Mutating a nanobody against an Lrp/AsnC family regulator

The binder covers a helix, a short loop and a neighboring strand of an Lrp/AsnC family transcriptional regulator from Actinomycetes. This surface is acidic at one end and largely nonpolar toward the other. All structures and binding outcomes here are computed estimates, and none has been measured.

Target: MDLAPAQFGFHATAYLWLTVTPGDLDATGTALSLPPETTFTAAVTGAANLLVTVTCRDTEDLYTFITTKVGVLPAVRQVEVVPVLHRLKQAGTRVHNGRLVLD

Starting nanobody: EVQLQASGGGLVQAGGSLRLSCAASRSISSFRSMGWYRQAPGKQRELVASIFRSGRINYPDSVKGRFAISRDNAENTVYLQMNSLKPEDTAVYYCNTLDGNNRFFWGQGTQVTVSS

Predicted structure:
Amino acid sequence: MDLAPAQFGFHATAYLWLTVTPGDLDATGTALSLPPETTFTAAVTGAANLLVTVTCRDTEDLYTFITTKVGVLPAVRQVEVVPVLHRLKQAGTRVHNGRLVLD
Amino acid sequence: EVQLQASGGGLVQAGGSLRLSCAASRSISSFRSMGWYRQAPGKQRELVASIFRSGRINYPDSVKGRFAISRDNAENTVYLQMNSLKPEDTAVYYCNTLDGNNRFFWGQGTQVTVSS
């Protein structure tokens, strides 16, 4: 499903809820902060302990990100992928006349 | 929950071939992706093949042209055909899936040893 970033060619956003071995949490979060698809990372509390938000061009690129960037990290014990269906409120960037505009 | 059983590993001479199998405990037709990874002692785990529900397939350059992933939905099995094997392909091979509920699952590994 296309989302607001689809006007720029990005239309698959997901929240990744990761359960990471606690001793490796900082290293894992740092590694997952580096790819350009990653828009947000945070250590959190609860069943999962790392939240990573990613935006990709389409659903298949989202799954490629997961298999190539997340699946290779041995400290990641579990991932729950929660795709964004559509945004109800967002502060961010939109396009006007082919130029980026901040709302 | 999905159980994955990897098999088909063993000892093979350089230049030889092996086919690995990953049998799933339920239908694989709804899985979003299935993949093979490997990890040698002292090395990081790496992706060696993935196949998506759409049929798109990815290989890293280190195995492209030598390895082929395929799936058989009727047998709930994903295969990894490994040809032209090299000693550096020696590793434990794991399969995984991103299932229809967006959860990652790992199977037990199978040892592949390539002798020179």

Numbering runs sequentially along each chain, not by an antibody scheme. Residues named from 60 to 83 are the target's, and mutations are always the binder's. Each mutant is compared with the parent sequence, the best design so far.

CDR3's Phe104 rests on the target's Ile66, Thr67 and Val79. Which direction does binding move with tryptophan in place of Phe104?

Prediction: Upward, and this mutant becomes the parent sequence. Tryptophan keeps Ile66 and Val79 and trades Thr67 for Gly71, while Phe52 gains contact with Glu60. The patch seems to welcome a greasy side chain.

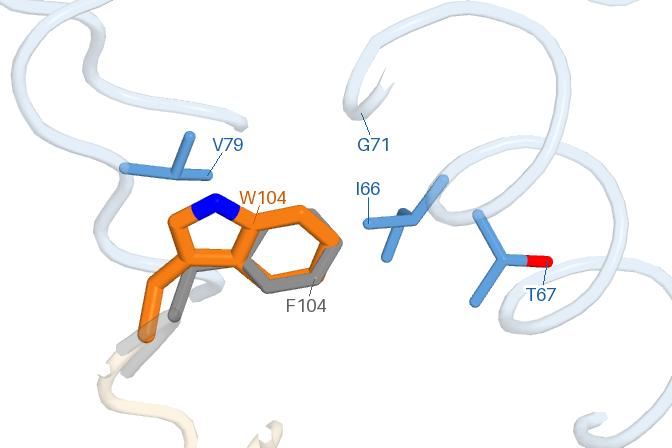
Tryptophan (orange) in place of Phe104 (gray), with the target's Ile66, Thr67, Gly71 and Val79 in blue. Dashes in these pictures mark polar contacts in a single prediction; the discussion ignores those that don't recur across predictions.

In CDR2, Phe52 touches Glu60, Tyr63 and Thr64, Ser54 hydrogen-bonds to Glu60, and Asn58 grazes Thr64. How is affinity affected by lysine in place of both Phe52 and Ser54, with glutamine in place of Asn58?

Prediction: Affinity decreases sharply, and no reliable binding geometry emerges. Losing nonpolar packing at 52 may contribute, but the mutations cannot be separated.

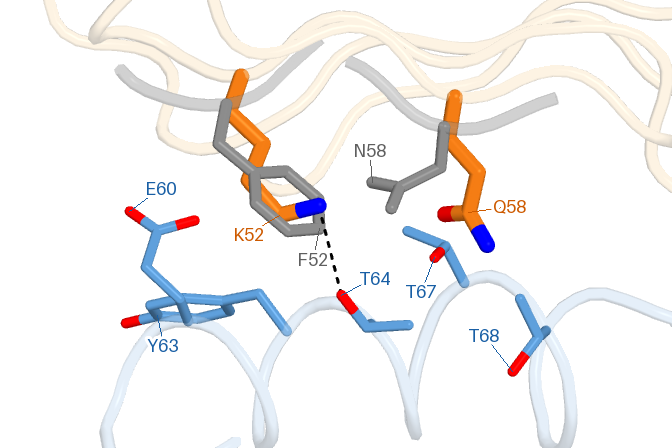
Lysine in place of Phe52 and glutamine in place of Asn58, near the target's Glu60, Tyr63 and Thr64.

Could tyrosine in place of Trp104, which lies against Ile66, Gly71 and Val79, cost the binder some grip?

Prediction: Yes, the grip loosens. Tyrosine touches the same residues, but Leu98 loses Val81. A hydroxyl may suit this nonpolar patch poorly.

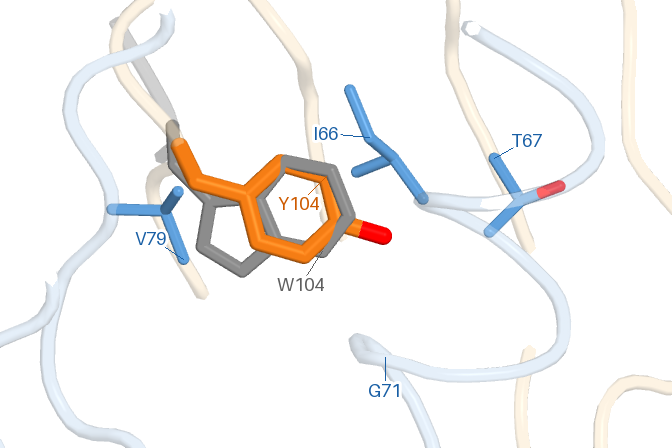
Tyrosine in place of Trp104, beside the target's Ile66, Gly71 and Val79.

CDR2's Arg56 forms salt bridges with Glu60 and Asp61. Does tyrosine in place of Arg56 impair binding?

Prediction: Yes, binding is impaired, and the binder's placement becomes uncertain. A neutral ring probably cannot replace the charge pairing.

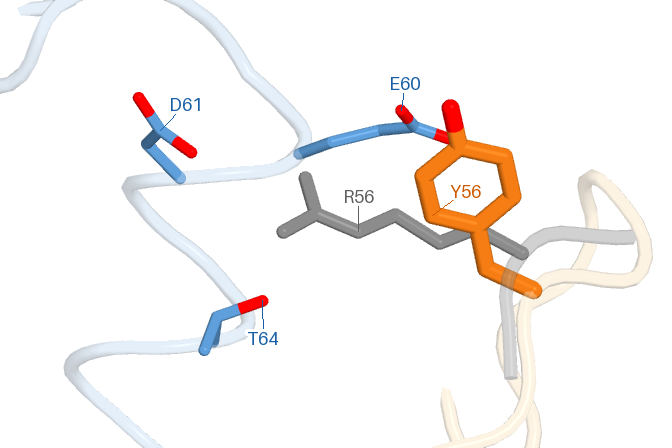
Tyrosine in place of Arg56, near the target's Glu60, Asp61 and Thr64.

CDR1's Arg32 leans on Tyr63. Which way does binding move with tyrosine in place of Arg32?

Prediction: It stays about flat, so the parent sequence stands. Tyrosine also leans on Tyr63, suggesting that this contact needs no charge.

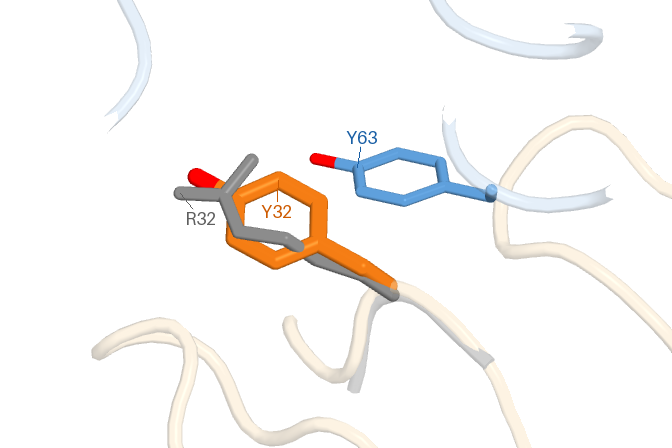
Tyrosine in place of Arg32, beside the target's Tyr63.

What is the effect on affinity of tyrosine in place of Phe52, which contacts Glu60, Tyr63 and Thr64?

Prediction: Nothing discernible, and the mutation is not kept. Tyrosine gives up Glu60 and hydrogen-bonds to Thr67, perhaps an even exchange.

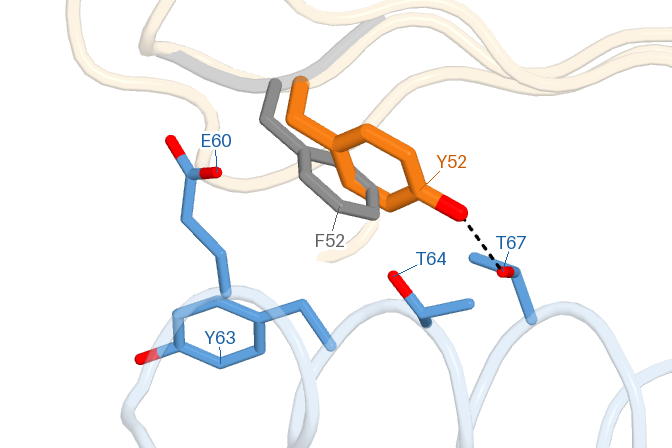
Tyrosine in place of Phe52, with the target's Glu60, Tyr63, Thr64 and Thr67.

Ser54 hydrogen-bonds to Glu60. Could arginine in place of Ser54 weaken the binder's hold?

Prediction: No, the hold stays much as before, and serine remains. Arginine only brushes Glu60, so the hydrogen bond appears dispensable, and a nearby opposite charge does not guarantee a salt bridge.

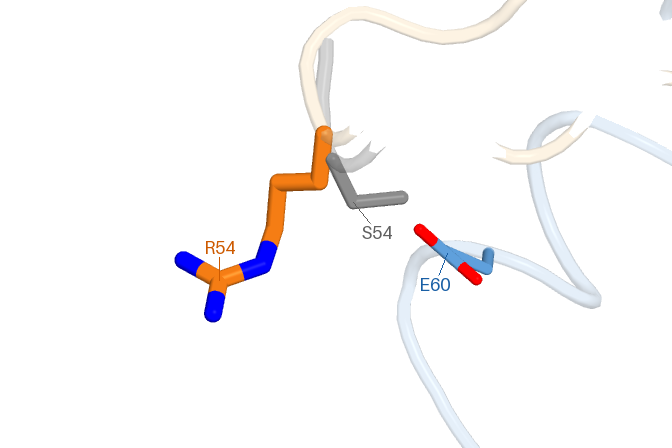
Arginine in place of Ser54, near the target's Glu60.

CDR3's Asn102 touches Val81 and shares a backbone hydrogen bond with it. Does tyrosine in place of Asn102 impair binding?

Prediction: No, it improves binding and joins the parent sequence. Tyrosine keeps both interactions and reaches Pro83, although Leu98 loses Val81. Aromatic rings pack well against proline, which may explain the gain.

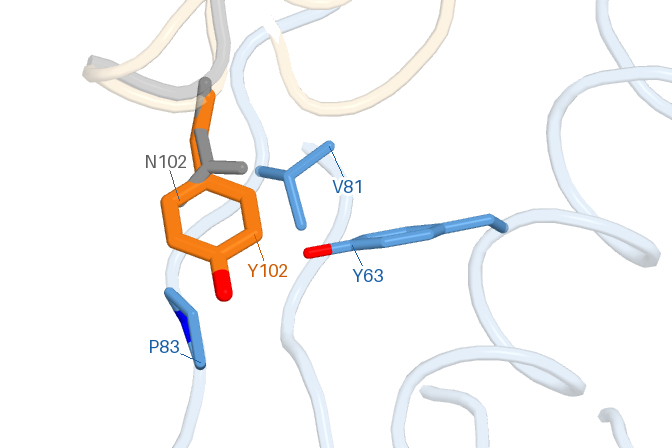
Tyrosine in place of Asn102, with the target's Tyr63, Val81 and Pro83.

Phe52 now contacts Glu60 and Tyr63, Ser54 bonds to Glu60, and CDR3's Arg103 grazes Val79. Where does binding go with leucine in place of Phe52, asparagine in place of Ser54 and tyrosine in place of Arg103?

Prediction: Steeply downward. Leucine and asparagine keep the old contacts, Tyr103 meets Glu80, and Tyr102 gains a hydrogen bond to Tyr63. Arg56 loses its salt bridge to Glu60, which may matter, but no single mutation can be blamed.

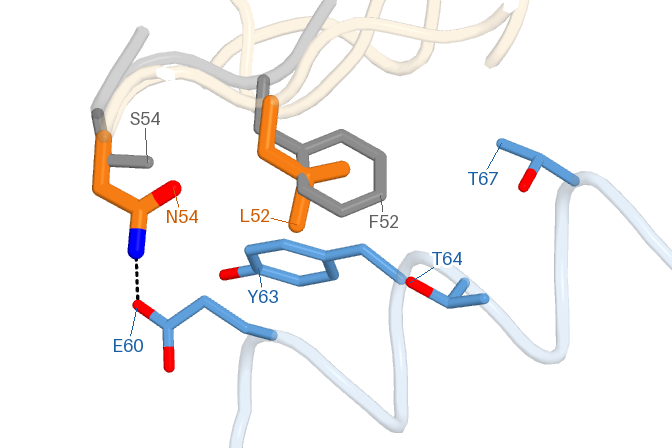
Leucine in place of Phe52 and asparagine in place of Ser54, near the target's Glu60 and Tyr63.

CDR1's Ser33 makes only glancing contact with Thr67. How does affinity respond to glycine in place of Ser33?

Prediction: It decreases greatly. Glycine skims Tyr63 and Met34's backbone bonds to that residue, but Arg32 loses Tyr63 and Tyr37 loses Val72. Added flexibility may unsettle the loop.

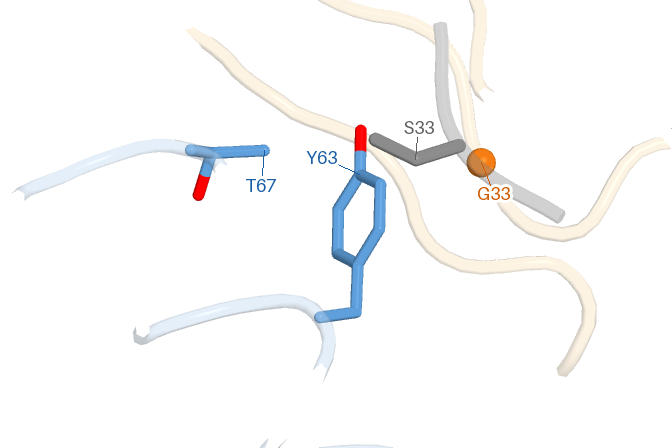
Glycine in place of Ser33, near the target's Tyr63 and Thr67.

With Tyr102 present, Phe52 lies against Glu60 and Tyr63. Could tyrosine in place of Phe52 now cost some grip?

Prediction: No, the grip is about the same, and phenylalanine stays. Tyrosine keeps both contacts and adds hydrogen bonds to Thr64, which may merely replace bonds to water.

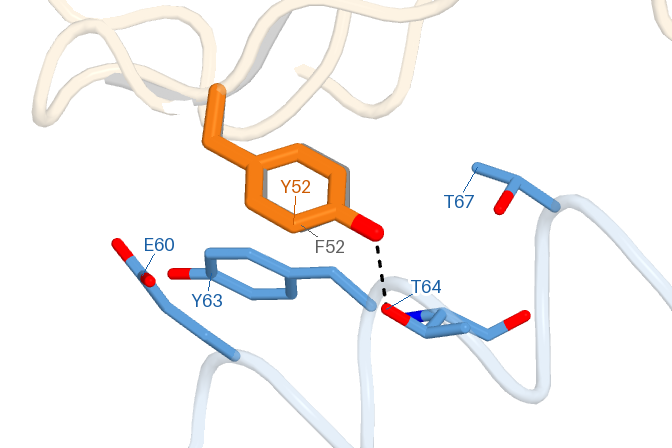
Tyrosine in place of Phe52, with the target's Glu60, Tyr63 and Thr64.

Trp104 covers Ile66, Gly71 and Val79, and its backbone bonds to Val79's. Does histidine in place of Trp104 harm binding?

Prediction: Yes, severely, leaving no dependable model of the complex. As with tyrosine here, polarity is a plausible cause.

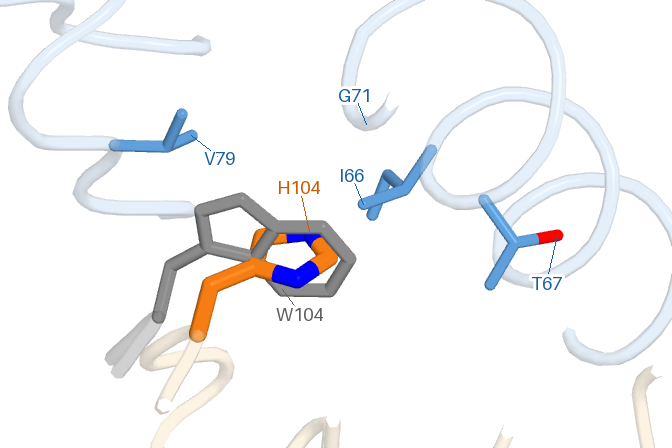
Histidine in place of Trp104, near the target's Ile66, Gly71 and Val79.

Which direction does binding take with arginine in place of Ser33, the residue grazing Thr67?

Prediction: Far downward, and the binder finds no convincing position. A long, charged side chain may be hard to bury against this part of the helix.

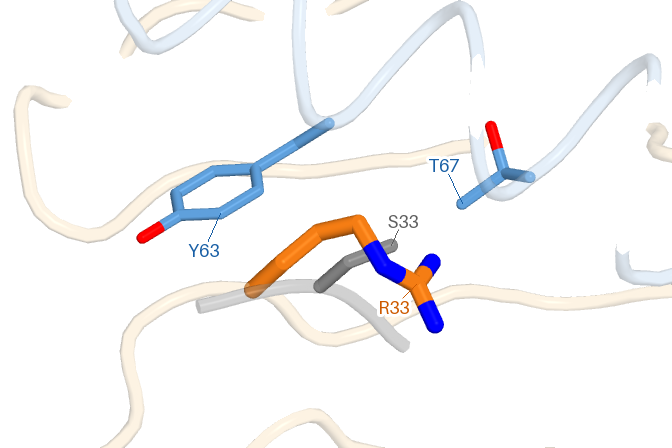
Arginine in place of Ser33, near the target's Tyr63 and Thr67.

CDR3's Leu98 presses on Tyr63. What happens to affinity with tyrosine in place of Leu98?

Prediction: It falls sharply. Tyrosine makes no lasting contact and the binder shifts, with Trp104 meeting Tyr63 and Val81 while Arg32 and Tyr37 lose their hydrogen bonds to the helix. The ring may not fit where leucine does.

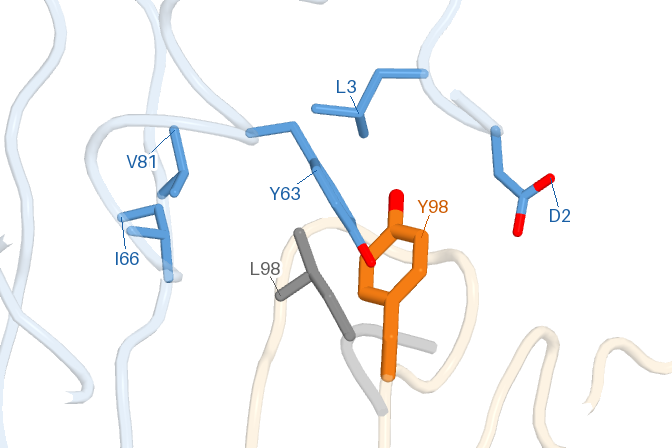
Tyrosine in place of Leu98, with the target's Tyr63, Ile66 and Val81.

Arg32 touches and hydrogen-bonds to Tyr63, Phe52 contacts Glu60 and Tyr63, and Ser54 bonds to Glu60. Could glutamine in place of Arg32, aspartate in place of Phe52 and asparagine in place of Ser54 loosen the grip?

Prediction: Yes, drastically, and no trustworthy arrangement is found. Aspartate may repel Glu60, though its share of the loss is unknown.

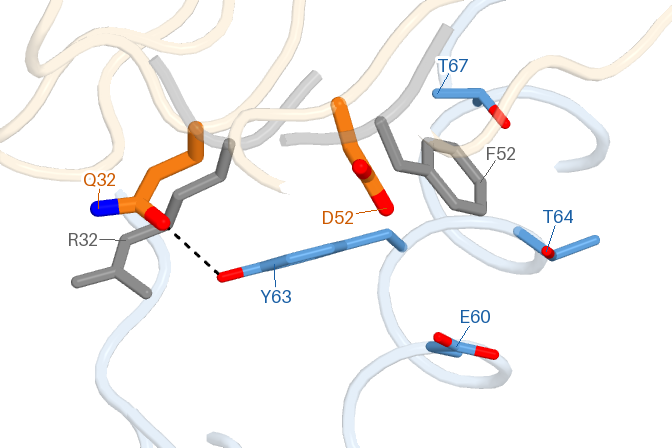
Aspartate in place of Phe52 and glutamine in place of Arg32, near the target's Glu60 and Tyr63.

Ser33 grazes Thr67, Phe52 contacts Glu60 and Tyr63, and Trp104 covers Ile66, Gly71 and Val79. Is binding impaired by phenylalanine in place of Ser33, leucine in place of Phe52 and methionine in place of Trp104?

Prediction: No, it improves greatly, and all three enter the parent sequence. Phe33 packs against Tyr63, Ile66 and Thr67, Leu52 keeps the old contacts, and Met104 retains only Val79, backbone bond included. Framework Arg45 bonds to Gly71's backbone and Leu98 regains Val81, while Arg32 loses its hydrogen bond. Phe33 may fill space beside the helix as the slimmer methionine makes room, but the credit belongs to the set.

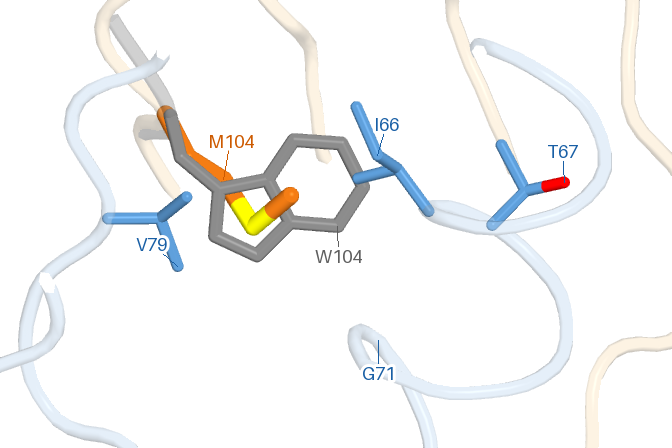
Methionine in place of Trp104, with the target's Ile66, Thr67, Gly71 and Val79.

CDR2's Ser50 and Asn58 skim Thr67 and Thr64 respectively, and Leu98 contacts Tyr63 and Val81. Which way does binding move with threonine in place of Ser50, serine in place of Asn58 and tyrosine in place of Leu98?

Prediction: Strongly downward. Thr50 settles against Thr67, Ser58 has no stable contact, and Tyr98 keeps only Val81. Arg45 loses its bond to Gly71, and Leu52 loses Tyr63. Tyr98 is the likeliest cause, given its earlier result alone.

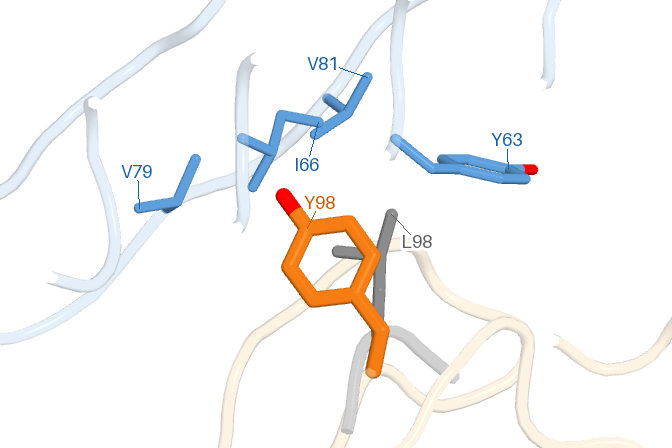
Tyrosine in place of Leu98, with the target's Tyr63, Ile66, Val79 and Val81.

How does glutamate in place of Leu98, which spans Tyr63 and Val81, affect affinity?

Prediction: Affinity decreases steeply. Glutamate scarcely reaches Tyr63, and Arg45 loses Gly71 and Pro74, although Leu47 and Ser50 gain helix contacts. Burying a charge here is probably costly.

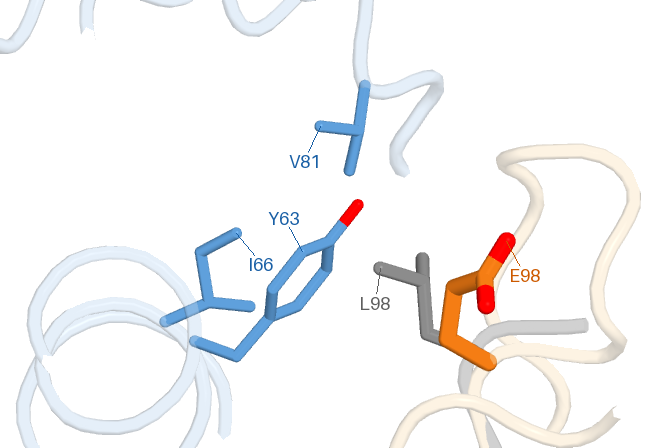
Glutamate in place of Leu98, near the target's Tyr63, Ile66 and Val81.

The best design overall carries Phe33, Leu52, Tyr102 and Met104. It has a confidently modelled interface and is predicted to bind far better than the starting nanobody.

Final nanobody: EVQLQASGGGLVQAGGSLRLSCAASRSISSFRFMGWYRQAPGKQRELVASILRSGRINYPDSVKGRFAISRDNAENTVYLQMNSLKPEDTAVYYCNTLDGNYRMFWGQGTQVTVSS

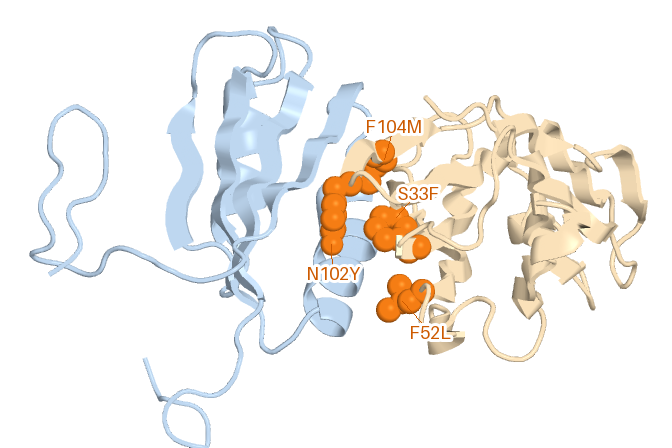
The final complex, with the target pale blue, the binder pale orange and side chains that differ from the start as orange spheres.

For this target, the predictions favor nonpolar packing across helix and strand: leucine at binder position 98 against Tyr63 and Val81, tyrosine at 102 against Val81 and Pro83, and a greasy side chain at 104 against Val79. Phe33 on the helix, Leu52 and Met104 are favored as a combination. Backbone hydrogen bonds from 102 and 104 hold the strand, Arg56 supplies positive charge by Glu60 and Asp61, and framework Tyr37, Arg45 and Trp106 cover the area around Gly71.

The predictions tolerate tyrosine at 32 or 52 and arginine at 54, without gain. They disfavor glycine or arginine at 33, tyrosine at 56, tyrosine or glutamate at 98, and tyrosine or histidine at 104. Charge at 52 also looks unfavorable, though it appears only alongside other mutations.